Target, an HTH merR-type domain-containing protein from Bacteroidota: MKQLSVKELANAAGVTVRTLHVYDKTGLLKPAIRTDKKYRYYGQAELLRLQQILFYKELGLTLAEISSLLDTPDFDVIKALTGHKKALRKKQARIAKMIATIDKTILNLKGKIKMTHKELYNGLPKEQALQWRKEALEKWPGQVKHSEKMLLNMSKAEFAELQDNFRQVNNRLALLSDEDPKSDPVQHEIRKHYQCILKFWGKSKNIATAYKGLGSLYVSDNRYAMINGEGSLRFAQFLNEAMSYFADTQLQNK

Starting minibinder, 65 residues: SPLEDIEDFESIARGVKKSKMTKESKKRVIEIFLEQAKEILRDDPNYKKYVEQLYNIAGIIIAML

Folding the sequences together gives this model.
């Protein structure tokens, strides 16, 4: 069947006809054809677009955000869908493990099997090995998009080194966090912090404003300035003050 | 590999930055994909390090919105 009625599409996609009417009315998904009797028919292109809409909706995007992404010509849909699939596979594996553990617990409570302490506190090396094999089989050689879409043009080794350098600068700043944020030792490390960030940003206008904005983000959500996986308001406030001073004294003419 | 998953997140987030969303929507959508990347890496022995790296990347991109 090349074309589907609105009822056929709704049934196939697991949505309501009302949902498809809303998508038509808002322009998110238009039918391919309207008949003289105002029936709606959907073709292959509309089906593919609906599948993308449903994927982004599952991720938690609003209809407006979905519309904006679908209108972004260079957005890497394959990477987004691949990431979604990987995340779902991880959840599926955890749910399967929970179900298996529940089954064994039920049998143990019924007296049909005896579970060892190890089985009750399950952290199986065998399950880990199977997961690694599944991940390896799913791994594909990285597909390089057009070079114009690689924002940094970095090798994998250069990207990893930049991440490690940034981590080390933040560790040194944490050791200095009891010092005056405006002091020379702190500002020396802040310059290194800034230089790492410049490599991510590339050339941009309003650098001073952006750098101060990053410091404000750290205070509003400390997860953005973690040390060893933990955020701290005190450290975020230290960084924000030090970064603002650096921006005001070193970046205002740039 | 975990490095590829982090690089893929960075690419996705930069793509979101280029969209026509509001700044608030761009931040929200970047954070949705950040949570996706965290889920992919959740069982890795180096998870704390990778989450730190993901938030560093996200924060840097959000600051440029």
């Amino acid at each position: 069947m090349k074309q589907l009625s609105v009822k056929e599409l709704a049934n196939a996609a697991g949505v309501t006809v009302r949902t498809l009417h809303v998508y038509d009315k808002t322009g998110l998904l238009k039918p391919a054809i309207r008949t003289d009797k105002k029936y709606r028919y959907y073709g292959q292109a509309e089906l593919l677009r609906l599948q993308q809409i449903l994927f982004y909706k599952e991720l938690g995007l609003t209809l407006a955000e979905i519309s904006s992404l679908l209108d972004t010509p260079d957005f890497d849909v394959i990477k987004a869908l691949t990431g979604h699939k990987k995340a779902l596979r991880k959840k599926q594996a955890r749910i399967a493990k929970m179900i298996a553990t529940i089954d064994k617990t039920i049998l143990n409570l019924k007296g049909k099997i005896k579970m060892t302490h190890k089985e009750l506190y399950n952290g199986l090396p065998k399950e880990q090995a199977l997961q690694w094999r599944k991940e390896a089989l799913e791994k594909w050689p990285g597909q390089v998009k057009h070079s114009e879409k690689m924002l940094l043009n970095m090798s994998k080794a250069e990207f990893a080194e930049l991440q490690d350098n940034f981590r080390q600068v933040n560790n040194r700043l944490a050791l200095l966090s009891d010092e005056d944020p405006k002091s020379d030792p702190v500002q020396h490390e802040i310059r290194k912090h800034y230089q790492c960030i410049l490599k991510f940003w590339g050339k941009s206008k309003n650098i001073a404003t952006a750098y101060k904005g990053l410091g404000s983000l750290y205070v509003s959500d400390n997860r953005y300035a973690m040390i060893n996986g933990e955020g701290s308001l005190r450290f975020a406030q230290f960084l924000n003050e030090a970064m603002s001073y650096f921006a005001d004294t070193q970046l205002q003419n740039k | 590999s975990p490095l590829e998953d982090i690089e893929d997140f960075e690419s996705i987030a930069r793509g979101v930055k280029k969209s026509k969303m509001t700044k608030e929507s761009k931040k929200r959508v970047i954070e949705i994909f950040l949570e996706q990347a965290k889920e992919i890496l959740r069982d890795d022995p180096n998870y704390k390090k990778y989450v730190e790296q993901l938030y560093n990347i996200a924060g840097i991109i959000i600051a440029m919105l």

The binder's three helices span two regions of the target. One offers Leu59, Leu61 and Phe75, bordered by charged Glu65, Lys79 and Arg94. The other is rich in aromatics, including Phe159, Phe166, Phe200, Trp201 and Tyr224. All structures and binding changes here are computed, not measured.

Problem: Only swaps that improve binding are kept. Does V29I qualify?

Solution: It doesn't; predicted binding is about flat. In helix 2, isoleucine meets the same target residues as valine, Leu61 and Glu65, so its extra methyl group appears to add little. The starting design remains the current lead.

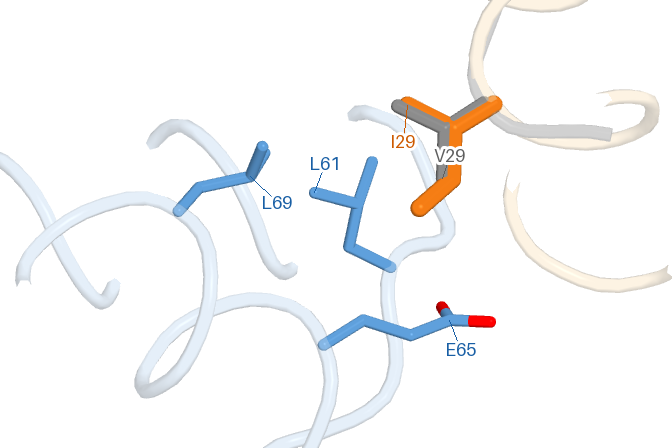
V29I beside target Leu61, Glu65 and Leu69, with the old side chain gray, the new orange and target residues blue. Throughout, dashed lines are the polar contacts of just the one model drawn; only those that persist from model to model count as bonds in the text.

Problem: Does A37Y promote or disrupt association?

Solution: It promotes modelled association, and the variant becomes the current lead. Binder Ala37, in helix 2, has no steady contact, and tyrosine only grazes target Lys79 and Gly83. Elsewhere, binder Phe33 gains target Leu69 and binder Gln36 hydrogen-bonds to target His84, so the benefit may be indirect.

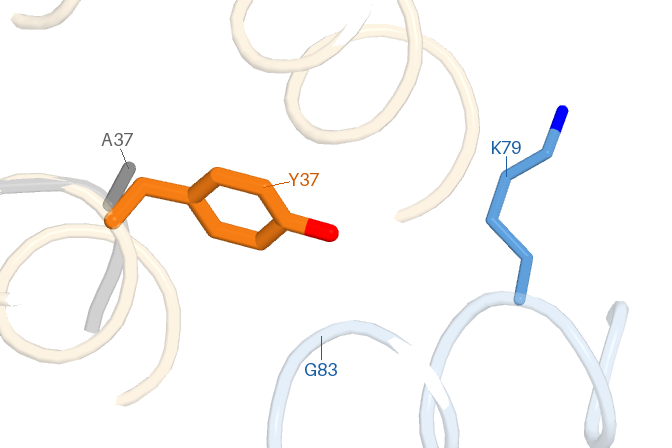
A37Y beside target Lys79 and Gly83.

Problem: Where does E10L+R14Q+Q36N stand relative to the current lead?

Solution: Ahead in predicted binding, so all three swaps carry forward. In helix 1, Glu10 touches only target Phe159, whereas leucine also reaches Leu151, Leu152 and Phe200, a greasy patch that plausibly suits it better than a carboxylate. Binder Gln14 gives up arginine's hydrogen bond to the target Phe200 backbone, and Asn36 in helix 2 keeps only target Ala87. Leucine is the likeliest contributor, but no step isolates it.

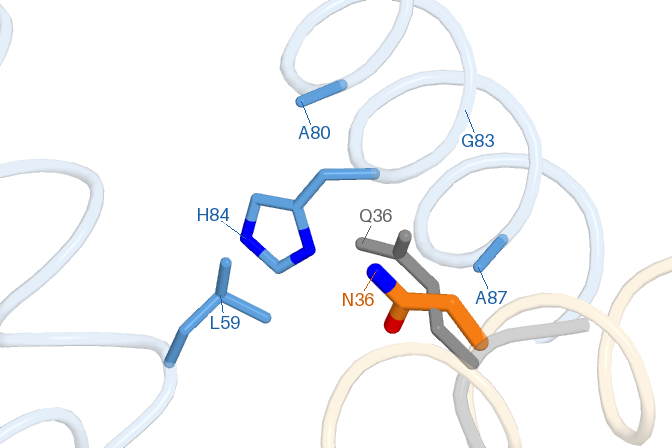
Q36N among target Leu59, His84 and Ala87.

Problem: Predict the consequence of E52D for target engagement.

Solution: Probably little change, and the lead stands. In helix 3, the shorter acid keeps glutamate's hydrogen bonds to the target backbone at Asn228 and Gly229, while its packing along that loop shifts from Gly229 to Ile227.

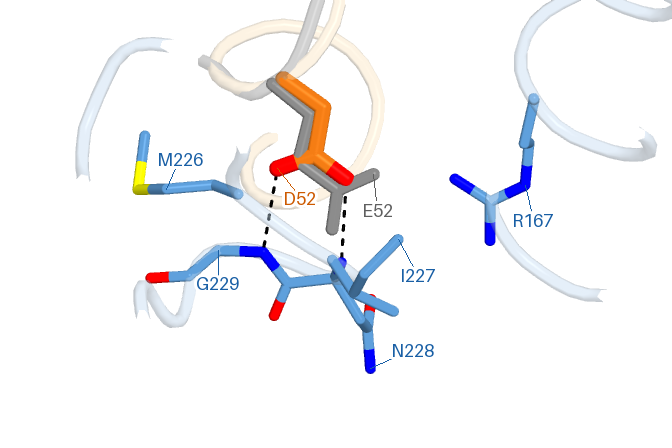
E52D beside target Arg167 and the Met226 to Gly229 loop.

Problem: Rate Q53F as positive, negative or null for affinity.

Solution: Null, by prediction, so it is set aside. Glutamine in helix 3 touches only target Gln163, while phenylalanine adds Phe159, Leu162 and Phe166. The ring looks well matched, and these contacts don't explain the flat result.

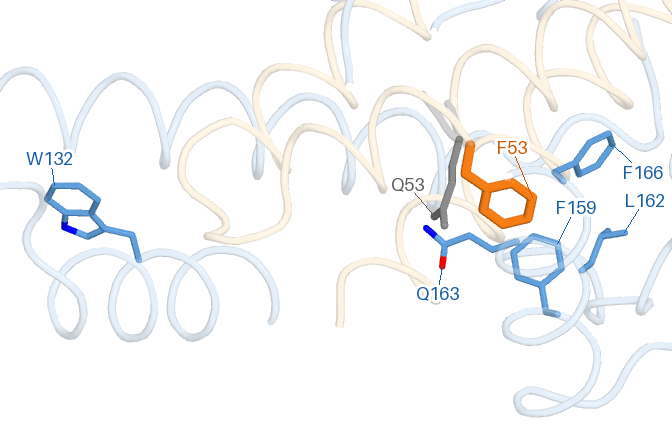
Q53F among target Phe159, Leu162, Gln163 and Phe166.

Problem: Does E7S+E52D+Q53F qualify as an improvement?

Solution: It qualifies; predicted binding goes up, making this the current lead. In helix 1, Ser7 trades glutamate's contacts with target Leu151 and Phe159 for Met150, and binder Ser11 picks up Leu151. Binder Asp52 and Phe53 repeat the contacts they make singly. Since neither helps alone, the gain presumably comes from serine or from the combination.

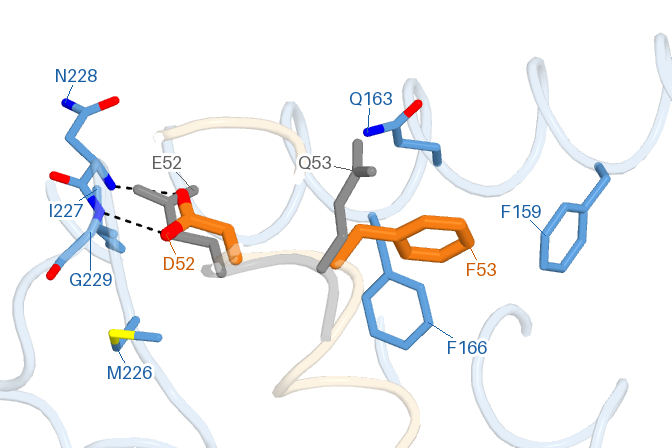
E52D+Q53F beside target Phe159, Phe166, Met226 and Asn228.

Problem: Does G59Y promote or disrupt association?

Solution: It severely disrupts modelled association and is dropped. Binder Gly59, in helix 3, lies just within reach of target Leu214, Leu217 and Tyr224. The variant cannot be placed reliably, which suggests there is no room for a large ring.

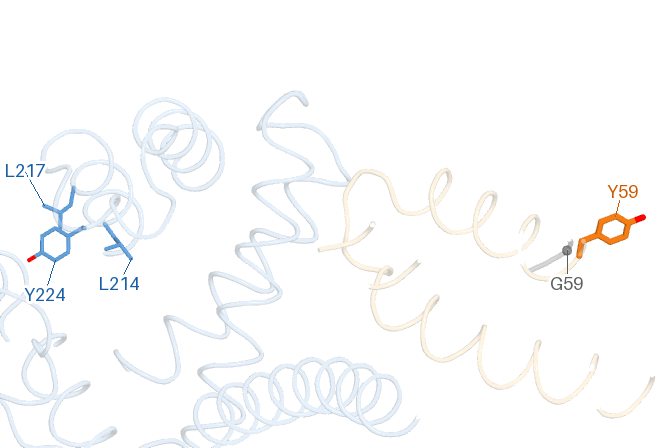
G59Y beside target Leu214, Leu217 and Tyr224.

Problem: Where does E4A+I32L+F53L stand against the current lead?

Solution: Far behind in predicted binding. Alanine removes helix 1's salt bridge to target Lys156. Binder Leu32, in helix 2, keeps target Gly60 and Leu61 but loses Leu59, and binder Leu53 retains only target Gln163 of the ring's partners. Any of these losses could contribute.

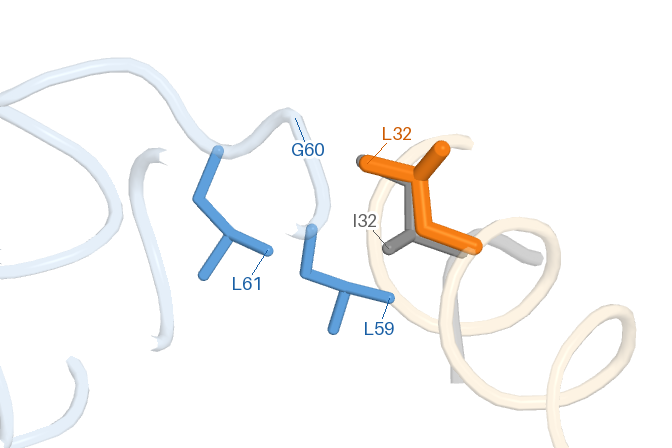
I32L beside target Leu59, Gly60 and Leu61.

Problem: Predict how L10N+E31V+F53Y affects engagement.

Solution: Much weaker engagement is expected. The binder's polar Asn10 leaves target Leu151, Leu152 and Phe200 for Phe159. In helix 2, Val31 removes an acid near target Asp221 but forfeits a hydrogen bond to Tyr224. Binder Tyr53 leaves the hydrophobic patch and hydrogen-bonds to target Asp164. Lost nonpolar packing may outweigh these polar gains.

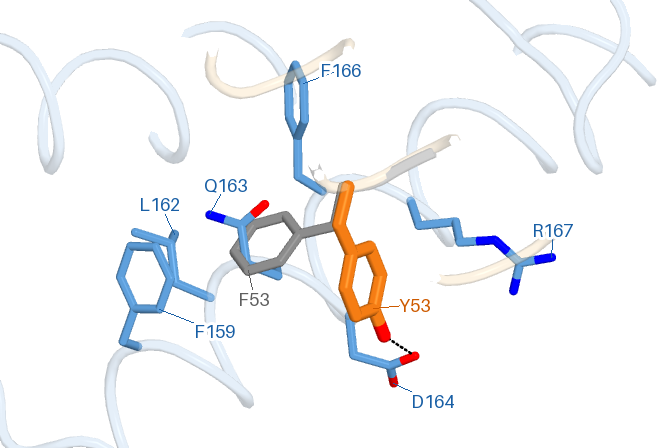
F53Y among target Phe159, Asp164, Phe166 and Arg167.

Problem: Rate M21I+I40Y+F53Y for affinity.

Solution: Strongly negative, by prediction. In the binder's loop, Ile21 keeps target Glu65 but lacks methionine's reach to Ser68 and Leu69. In helix 2, Tyr40 keeps target Lys86 but loses Gly83 and Ala87. Binder Tyr53 again moves toward target Asp164 and Arg167, perhaps because its hydroxyl prefers polar company. The swaps' shares cannot be separated.

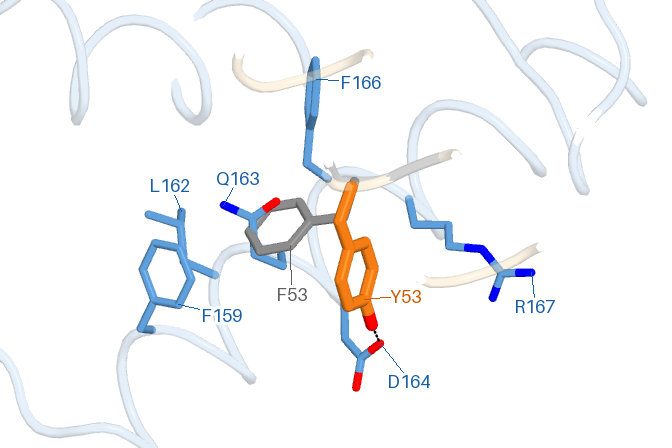
F53Y beside target Leu162, Gln163, Asp164 and Arg167.

Problem: Does I40R+I57M+G59K earn a place in the design?

Solution: It doesn't; predicted binding falls steeply. No trustworthy complex emerges, so the new contacts are unknown. In the lead, binder Ile40 rests on target Gly83, Lys86 and Ala87, and Ile57 in helix 3 meets target Phe159 and Phe200. Arginine might repel Lys86, and lysine might crowd binder position 59, as suspected for tyrosine.

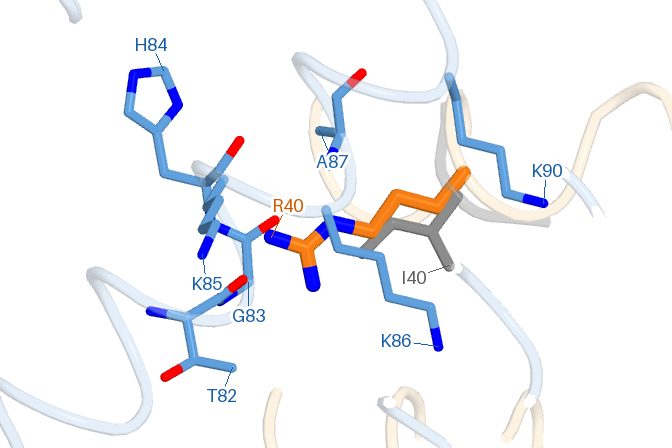
I40R, with the variant laid onto the earlier design's pose, near target Gly83, Lys86, Ala87 and Lys90.

Problem: Does E4A+F53L+Y55V promote or disrupt association?

Solution: Modelled association is badly disrupted, and the binding arrangement is uncertain. The first two swaps recur from another poor variant, where they lose a salt bridge and aromatic packing. The third removes a helix 3 ring that lies against target Arg223, Tyr224 and Met226, a surface valine is probably too small to cover.

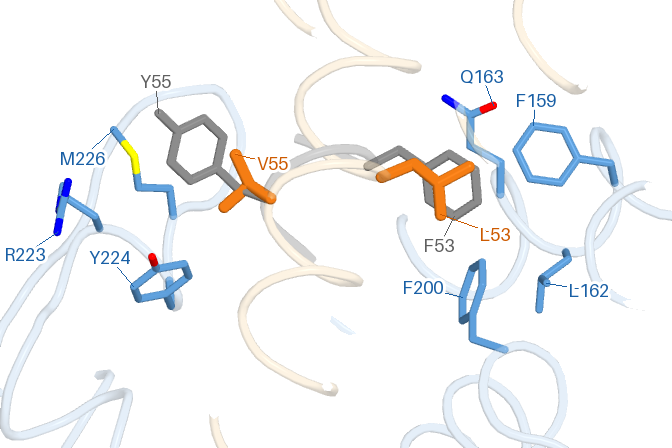
F53L+Y55V near target Phe159, Gln163, Arg223 and Tyr224.

Problem: Where does I12V+Q14E+F53Y stand relative to the current lead?

Solution: Far behind in computed binding. In helix 1, Val12 keeps isoleucine's target partners, Phe75, Lys79 and Ala80, and Glu14 settles against target Leu151, which glutamine only brushes. Binder Tyr53 once more abandons target Phe159, Leu162 and Phe166. That recurring loss makes tyrosine a suspect, though it is never tested alone.

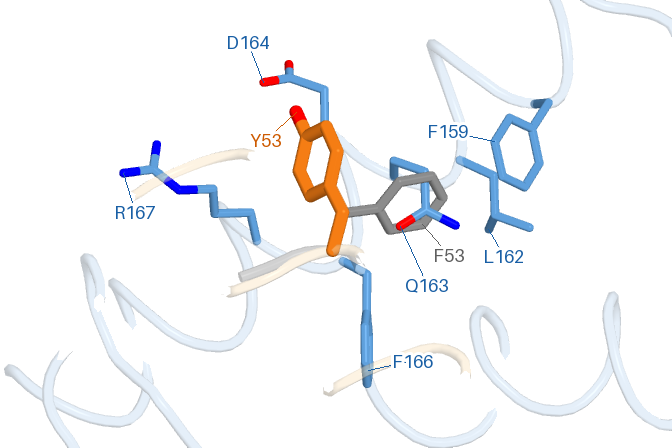
F53Y among target Phe159, Leu162, Phe166 and Arg167.

Problem: Predict the consequence of E39P for engagement.

Solution: Weaker engagement is expected. Binder Glu39, in helix 2, contacts target Ala87 and Lys91 and forms a salt bridge with Arg94. Proline merely skims target Lys90, and binder Asp43 also loses its bridge to Arg94. Lost charge pairing is a plausible cause, as is proline's tendency to distort helices.

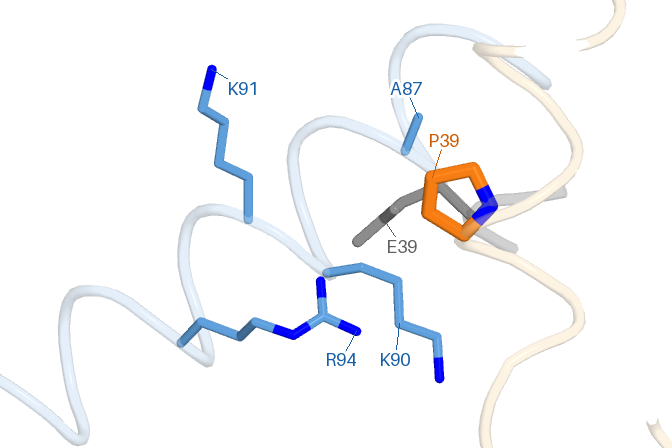
E39P beside target Ala87, Lys90, Lys91 and Arg94.

Problem: Rate S7E+L10E+I60M as positive, negative or null for affinity.

Solution: Strongly negative, as modelled. Two starting glutamates return to helix 1, both touching target Phe159, and position 10 loses target Leu151 and Leu152. In helix 3, Met60 keeps the backbone hydrogen bond to target Trp201 but loses isoleucine's packing against that residue and Phe166. Charge on a greasy surface and looser packing may both cost.

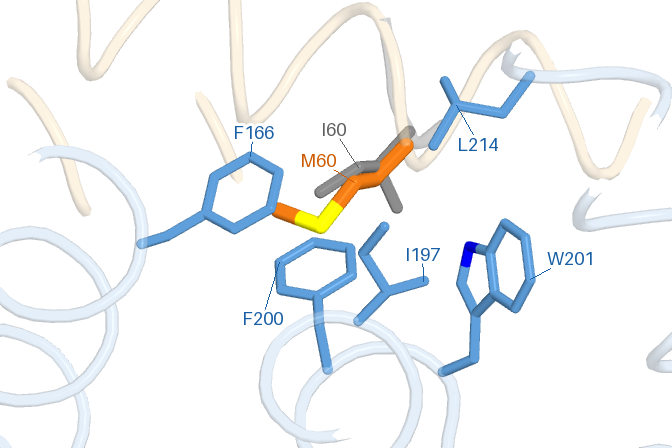
I60M among target Phe166, Ile197, Phe200 and Trp201.

Problem: Does L3S+I12W+S25K qualify as an improvement?

Solution: It doesn't; predicted binding drops sharply. Binder Leu3 covers target Phe159 and Ala160, whereas serine hardly reaches Phe159. Binder Trp12 has no lasting contact, perhaps being too bulky for isoleucine's place by target Phe75. In helix 2, Lys25 loses serine's hydrogen bond to target Glu65 and, despite its opposite charge, forms no salt bridge.

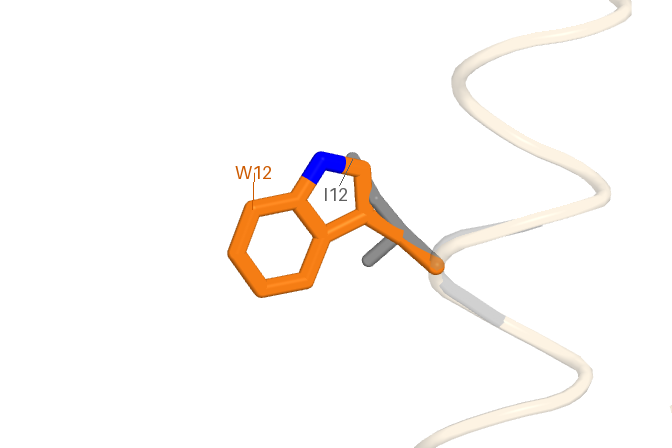
I12W, with the old binder laid onto the new pose and no target residue close enough to draw.

The best design is the lead from the sixth step, carrying E7S+E10L+R14Q+Q36N+A37Y+E52D+Q53F. It is predicted to bind far better than the start, with a confidently modelled interface.

Final sequence: SPLEDISDFLSIAQGVKKSKMTKESKKRVIEIFLENYKEILRDDPNYKKYVDFLYNIAGIIIAML

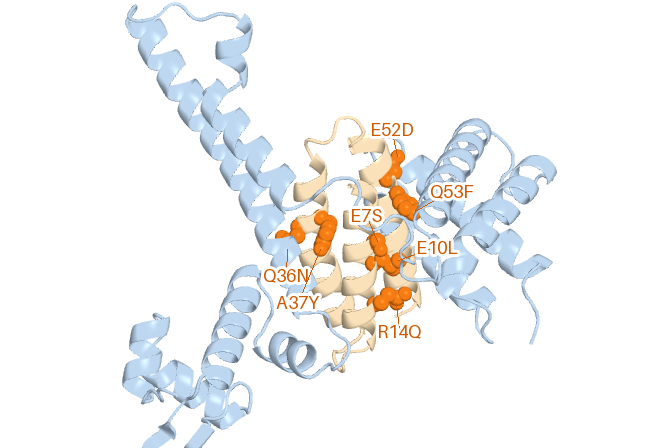
The final complex, with the target pale blue, the binder pale orange and side chains that differ from the start as orange spheres.

The predictions favor a binder that covers the target's hydrophobic surfaces with well-fitted nonpolar side chains: Leu10 against target Leu151, Leu152 and Phe200, Phe53 against target Phe159 and Phe166, Tyr55 against target Tyr224, and Ile60 against target Trp201. Binder Ile12, Met21, Ile32 and Ile40 cover the other region. Most of these preferences are inferred from grouped swaps, whereas binder Tyr37 helps on its own despite little contact.

Around that core, the predictions favor keeping binder acids at 4 and 39 opposite target Lys156 and Arg94, and Ser25 beside target Glu65. Binder position 29 accepts valine or isoleucine, and 52 either acid. They argue against bulk at binder position 59 and proline at 39 and, less certainly, against polar residues at 10, tryptophan at 12, and tyrosine or leucine at 53.